The target is a C2 domain-containing protein from the fish Triplophysa, and the sequence here may be just one domain of it.

Target sequence: MAFLYDVRLAFLVMLMLAQHLELTSAGVRVTGLRAENLSGADPSGNQADAYVKVNCNGVFRSMTEHRTDTDDPQWSAEFIIKNCEVGDTLALEVWDKDLIFDDHLYTCIIELKSGSYRITCPNKYYGTLYFDYIMF

The starting design is a helical minibinder of 75 residues: SEELARVLAEILELQQEVDAWRARLIASDEDDEEDIRRVRAVYRMMKDIKQQPTLEGLRAALEKHQARIREIMAQ

The two are predicted to dock like this:
Amino acid sequence: MAFLYDVRLAFLVMLMLAQHLELTSAGVRVTGLRAENLSGADPSGNQADAYVKVNCNGVFRSMTEHRTDTDDPQWSAEFIIKNCEVGDTLALEVWDKDLIFDDHLYTCIIELKSGSYRITCPNKYYGTLYFDYIMF
Amino acid sequence: SEELARVLAEILELQQEVDAWRARLIASDEDDEEDIRRVRAVYRMMKDIKQQPTLEGLRAALEKHQARIREIMAQ
């Protein structure tokens, strides 16, 4: 059984493998971002204009769009965060967008574990953040 | 504008005081419903200030709320 040893074919295969490895590099996927009862504000008053910043080991990685005037937002954003692995610290900061000086409400901090998890992160004053993550 | 910069600096200072106060409440780890009410009241007043689109609005809202915010934080 003879394989053709074409240098150009071998190079293309190596490039495809390298590209595939880059697409499957170790990291964390964060999905299902939502919160409930963020400010406990009067329903007739101003509710939060919330967004979430995602950090890994203290380094900012990404953030969601904000959701205007709701204390129960759902964010469509999903994050693929490479070089954020088992044992690393994932921090999700809940912020309220204002015309000036955005307000940091609280931070949900977790240590990443192998597998897939549904996280519930309550805060005494500012409701509950929910998200899913999967290590890959 | 110098007036705008001064008003924004006053609001920033107030926000920093609020942030320090909230951090102290969180660190105390006491289960106090009155603290929850106070934190939410202060949040609403700060948000009213920070949502003003004009210098006149910022100044008026700051005048309206800052004394009460500081009074609540001192309780």
């Amino acid at each position: 059984m003879a394989f053709l040893y074409d240098v150009r074919l071998a190079f293309l295969v190596m490039l495809m493998l390298a590209q595939h490895l880059e697409l499957t590099s170790a990291g964390v996927r964060v999905t299902g971002l939502r919160a409930e009862n963020l400010s406990g504000a009067d329903p007739s008053g101003n509710q939060a204009d919330a967004y979430v910043k995602v950090n890994c080991n203290g380094v900012f990685r990404s953030m969601t769009e904000h959701r205007t005037d709701t204390d129960d937002p759902q964010w469509s954003a999903e994050f693929i965060i490479k070089n954020c692995e088992v044992g690393d610290t994932l921090a999700l900061e809940v912020w309220d967008k204002d015309l000036i000086f955005d307000d940091h409400l609280y931070t949900c901090i977790i240590e990443l574990k192998s597998g897939s998890y549904r996280i519930t992160c309550p805060n005494k004053y500012y409701g509950t953040l929910y998200f899913d993550y999967i290590m890959f | 504008s110098e007036e705008l910069a001064r008003v924004l600096a006053e609001i920033l200072e107030l926000q920093q005081e609020v942030d320090a106060w909230r951090a102290r409440l969180i660190a105390s780890d006491e289960d106090d419903e009155e603290d929850i009410r106070r934190v939410r009241a202060v949040y609403r007043m700060m948000k009213d200030i920070k949502q003003q689109p004009t210098l006149e609005g910022l100044r008026a809202a700051l005048e309206k709320h800052q004394a009460r915010i500081r009074e609540i934080m001192a309780q």

The site is mostly loops. On the target, D49, D96, D98 and D103 form an acidic cluster, flanked by hydrophobic L99, I100 and F101 and by aromatic Y125 and Y126. The binder meets it mainly through its first two helices. All structures and outcomes below come from computation, not experiment.

## Step 1: I11R + Q51R

Put simply, I11R + Q51R is predicted to loosen the binder's grip. R51 gains a salt bridge to target D49, but R11 only grazes target I100 and F101, and binder L8 and L12 lose their contacts there too. The new charge pair probably cannot repay the lost hydrophobic packing.

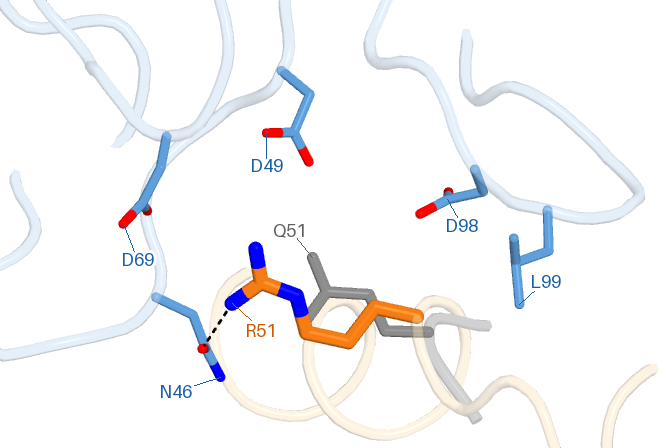
Q51R near target N46, D49 and D98, with the old side chain gray, the new one orange and target residues blue. Only one of the repeated predictions is pictured each time, with dashes for its possible hydrogen bonds; a bond that most other predictions lack is treated as absent in the text.

## Step 2: I26A + Q51N

The computed effect of I26A + Q51N on binding is favorable. The shorter N51 trades hydrogen bonds with target N46 and D49 for ones with D98 and the L99 backbone. A26 nearly lets go of target Y125, while binder L25 gains a backbone hydrogen bond to it, perhaps because the helix can settle closer. This becomes the current lead.

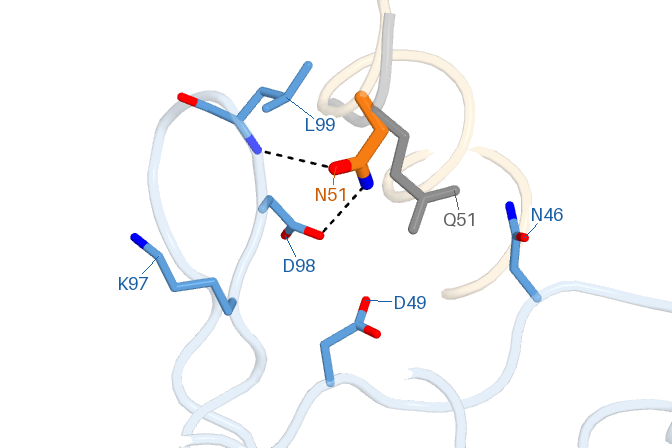
Q51N among target N46, D49, D98 and L99.

## Step 3: L8M + A26L + K47Q

Relative to the current lead, L8M + A26L + K47Q greatly weakens the modelled association. M8 still rests on target I100, and L26 regains packing with Y125, though binder L25 loses its hydrogen bond. The likeliest cost is at binder position 47: lysine bridges target D49, D96 and D98, whereas neutral glutamine only hydrogen-bonds to D96.

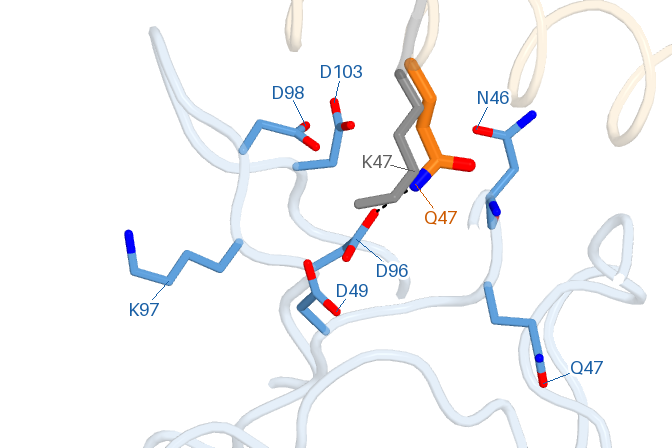
K47Q facing target D49, D96 and D98.

## Step 4: R22K + D31N + R44Q

In silico, R22K + D31N + R44Q should leave affinity about unchanged. K22 keeps the hydrogen bond to target Y126 but drops the D103 salt bridge, and N31 gives up a marginal contact with target K124. Q44 picks up the backbone of target N46. Gains and losses may cancel, and the current lead stays.

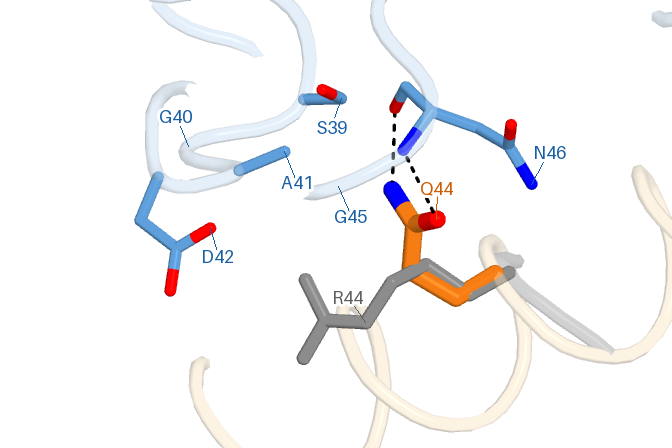
R44Q beside target G40, A41, D42 and N46.

## Step 5: E30R + R44M

When you put E30R + R44M into the binder, predicted affinity holds. Binder position 30, in a loop, bonds to target K124 through its backbone, which plausibly explains why reversing its charge is tolerated. M44 adds packing against target A41, while binder L25 and R40 lose hydrogen bonds to Y125. Neither replacement is kept.

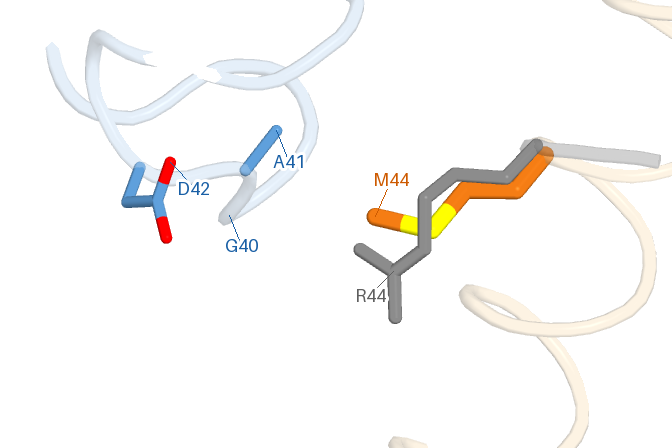
R44M beside target G40, A41 and D42.

## Step 6: I11V + R22G

I11V + R22G is expected to make the binder stick less tightly. The smaller V11 still reaches target F101 but no longer I100. G22 gives up both the salt bridge to target D103 and the hydrogen bond to Y126, and glycine may also destabilize the first helix. Either loss could account for the result.

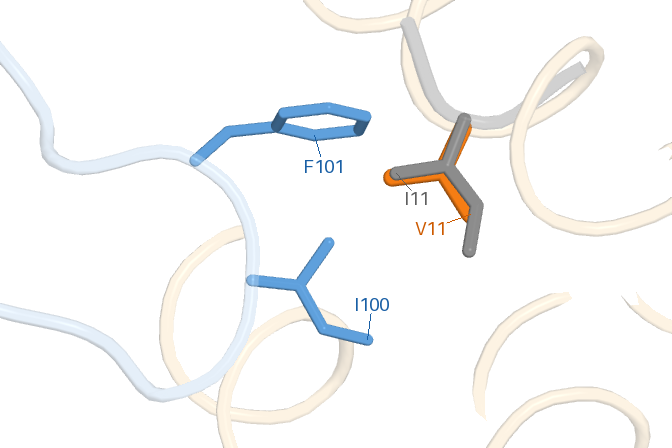
I11V against target I100 and F101.

## Step 7: Q15F + D19N

For Q15F + D19N, the predicted effect on binding is favorable. Binder Q15 hardly reaches the target, whereas F15 lies against F101 and D103, extending the first helix's hydrophobic face. N19 removes a negative charge close to target D103, and binder K50 gains a salt bridge to that aspartate. Better packing and less repulsion may both help, and the pair enters the current lead.

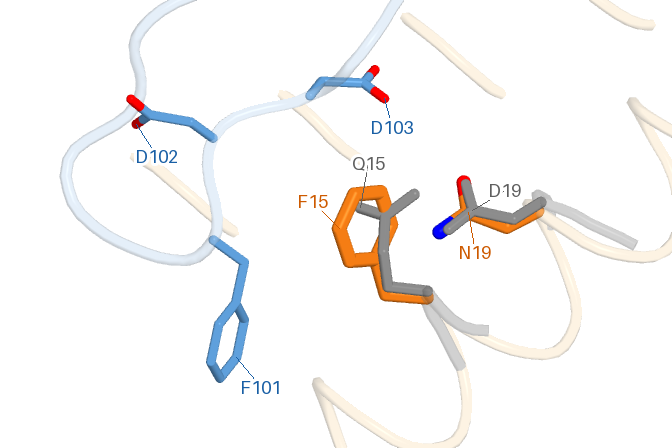
Q15F and D19N near target F101 and D103.

## Step 8: R44N + K50H

R44N + K50H sharply weakens the computed association. Binder position 44 is peripheral before and after. H50 preserves the packing and backbone hydrogen bonds along target D98 to F101, but loses the salt bridges to D98 and D103 and the bond to the F101 backbone. Histidine is shorter and mostly neutral, so lysine's reach and charge are probably what is missed.

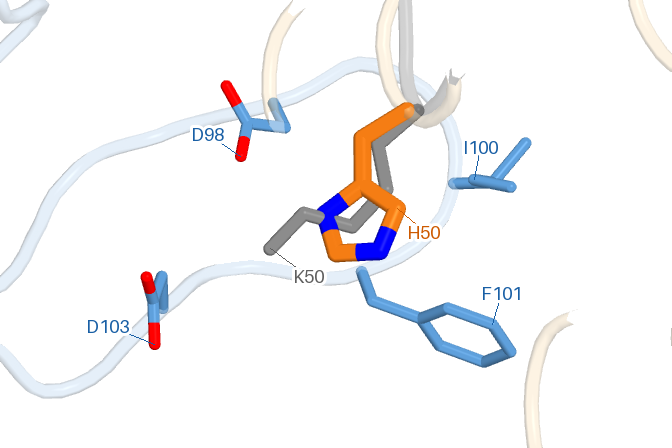
K50H among target D98, I100, F101 and D103.

## Step 9: F15M + R22Y

F15M + R22Y should lower affinity substantially, by the prediction. M15 keeps contact with target F101 but not D103, and Y22 keeps the hydrogen bond to target Y126 without the D103 salt bridge. That bridge also disappears in step 4 with no net penalty, so it is unlikely to be the whole explanation.

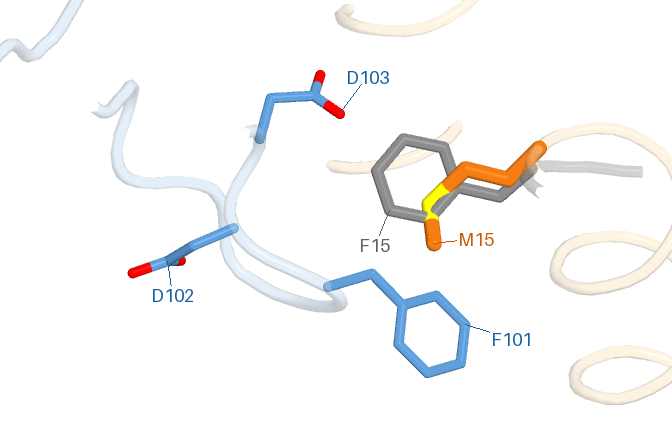
F15M near target F101 and D103.

## Step 10: L8Y + L12V

With L8Y + L12V in the binder, predicted affinity falls steeply. Y8 still touches target I100 and V12 still touches F101, while binder K50 loses its bridge to D103. These contacts do not explain so large a drop, though a bulky tyrosine and a β-branched valine may suit this helix less well than leucines.

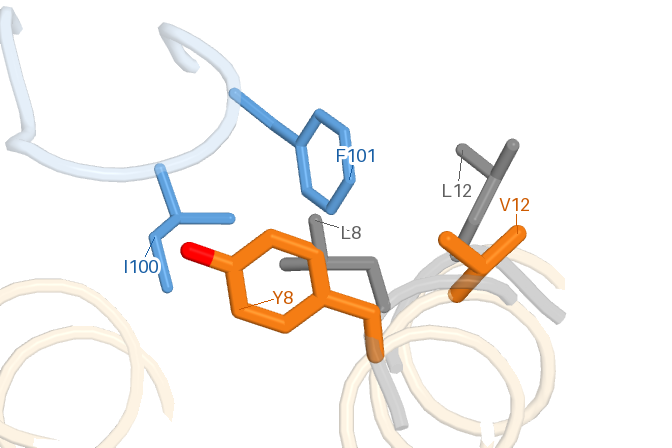
L8Y and L12V against target I100 and F101.

## Step 11: K47Y + N51K

K47Y + N51K is predicted to make the binder hold far less tightly. The complex cannot be modelled reliably, so the new contacts are unknown. Tyrosine removes the charge that binder K47 offers target D49, D96 and D98, and a lysine one turn away, displacing N51 and its hydrogen bonds, appears to be no substitute.

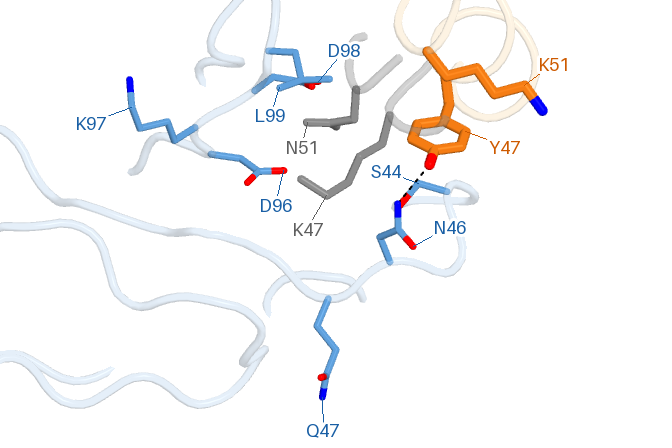
K47Y and N51K near target N46, D96, D98 and L99.

## Step 12: F15Q + Y43F + E63A

The modelled effect of F15Q + Y43F + E63A is unfavorable. Q15 surrenders the packing against target F101. F43 retains much of the tyrosine's packing but loses touch with target Y126 and, lacking a hydroxyl, cannot hydrogen-bond to D96. Binder position 63, on the third helix, stays clear of the target, so the other two replacements are the likelier causes.

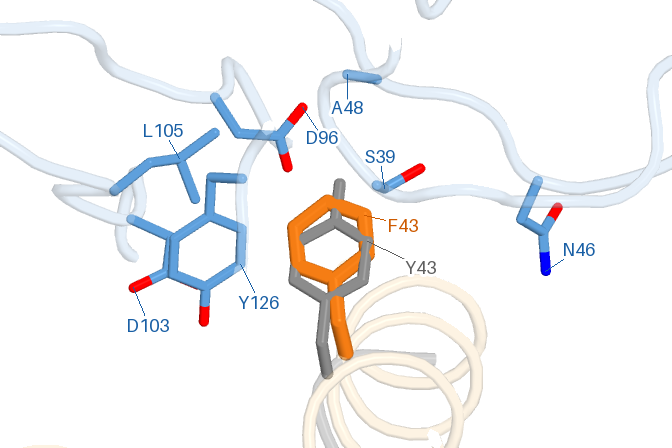
Y43F among target S39, D96, L105 and Y126.

## Step 13: I36T + K50T

Against the current lead, I36T + K50T severely weakens the predicted association, and no dependable binding mode emerges. Binder I36 had rested against target K124 and Y125, and K50 had tied together the D98 to F101 loop and D103. Threonine is presumably too polar for the first job and too short and neutral for the second.

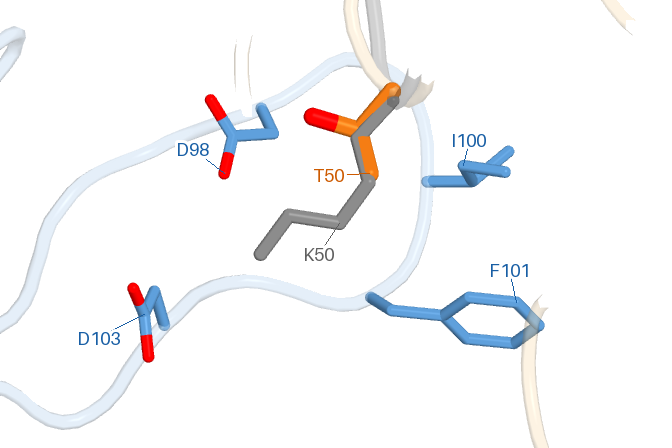
K50T, with the variant laid onto the earlier design's pose, near target D98, I100, F101 and D103.

## Step 14: R22K + Q52W

In silico, R22K + Q52W should reduce affinity. This time K22 keeps both the salt bridge to target D103 and the hydrogen bond to Y126, and W52, like the glutamine, only brushes target L99. Binder P53 gains contact with L99 and E30 loses its backbone bond to K124. The contacts offer no clear cause.

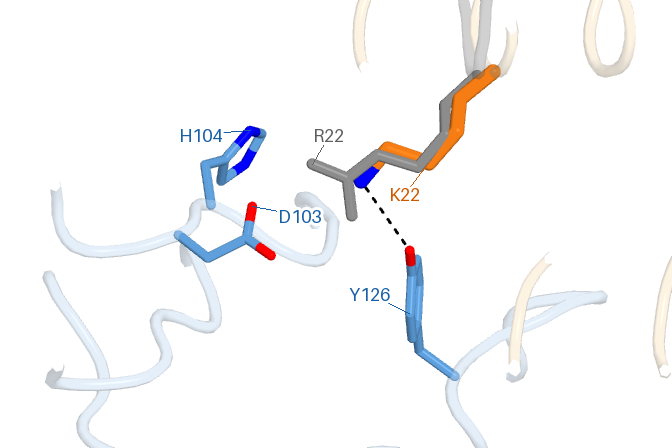
R22K near target D103 and Y126.

## Step 15: Y43R + R44G + N51Q

Put Y43R + R44G + N51Q into the binder and computed affinity rises. R43 gives up target L105 but still lies against S39 and Y126, adding salt bridges to D42 and D96 and a hydrogen bond to the N46 backbone. G44 makes only glancing contact, and the restored Q51 returns to target D49. Binder K50 loses its D103 bridge. Arginine's match to the acidic surface is the likeliest benefit, though it is not tested alone. All three pass into the current lead.

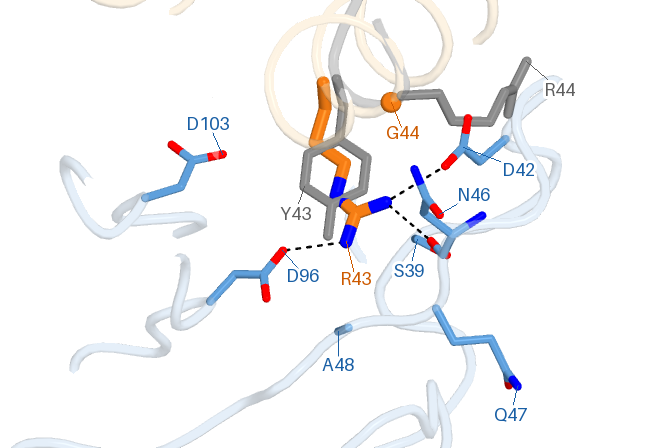
Y43R and R44G near target S39, D42, N46 and D96.

## Step 16: N19A + Q51E + P53G

N19A + Q51E + P53G is expected to loosen binding considerably. E51 exchanges a hydrogen bond to target D49 for a negative charge close to D49 and D98, which should repel it. A19 and G53 lose only faint contacts, but the first helix also suffers, with binder I11 leaving target I100 and F15 leaving D103.

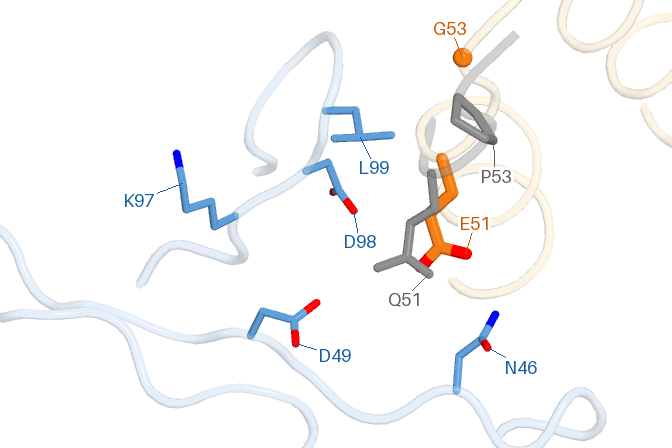
Q51E and P53G near target D49, D98 and L99.

## Step 17: L25F + K50M

The predicted effect of L25F + K50M is strongly unfavorable, and the binder can no longer be placed with confidence. Methionine resembles lysine in shape but cannot form binder K50's salt bridge to target D98, which again points to charge. F25 may contribute by crowding the spot where L25 makes its backbone bond to target Y125.

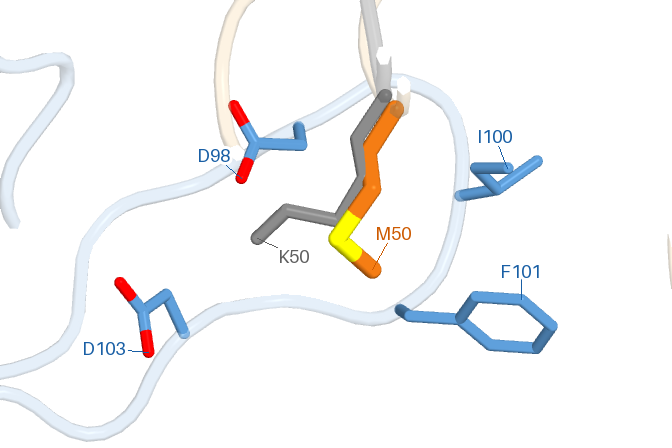
K50M, with the variant laid onto the earlier design's pose, near target D98, I100, F101 and D103.

## Step 18: R22F + K50E

R22F + K50E greatly weakens the modelled association and leaves the binding geometry uncertain. The phenylalanine cannot reproduce binder R22's polar bonds to target D103 and Y126. Glutamate puts a negative charge where K50 paired with target D98, so attraction probably turns into repulsion.

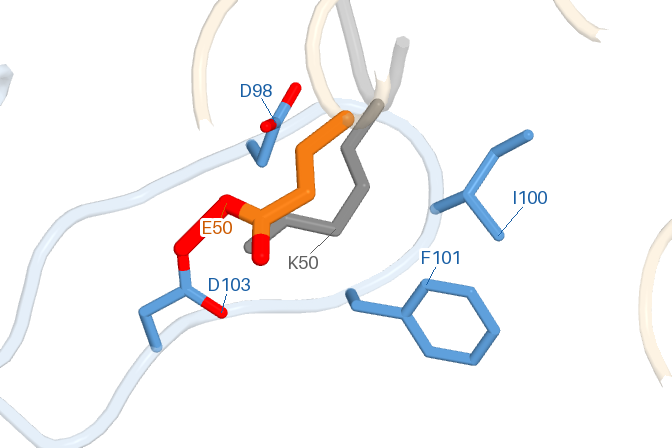
K50E near target D98, I100, F101 and D103.

## What the target wants

The best design is the lead from step 15, predicted to bind far better than the start, with a confidently modelled interface. It carries Q15F + D19N + I26A + Y43R + R44G, with position 51 back at glutamine.

Final sequence: SEELARVLAEILELFQEVNAWRARLAASDEDDEEDIRRVRAVRGMMKDIKQQPTLEGLRAALEKHQARIREIMAQ

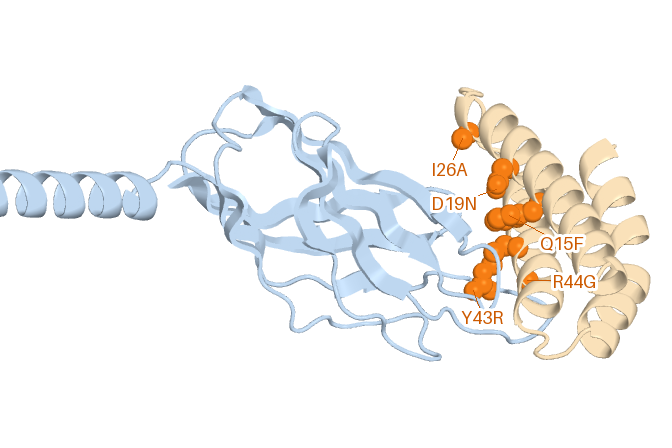
The whole final complex, with the target pale blue, the binder pale orange and side chains that differ from the start as orange spheres.

The predictions favor long, positive side chains on the second helix: binder R43 against target D42 and D96, K47 against D49, D96 and D98, and K50 against D98 and the adjoining loop. Every variant lacking either lysine fares far worse, although each carries other replacements too.

On the first helix, they favor hydrophobic L8, I11, L12 and F15 around target I100 and F101, with R22 reaching D103 and Y126. Binder I36 and V39 cover target Y125, where a small residue suffices at binder position 26. Neutral amides suit binder positions 19 and 51, while 30 and 44 appear tolerant.

The predictions argue against placing acids near the target's aspartates, neutralizing the central lysines, and shrinking or charging the hydrophobic face.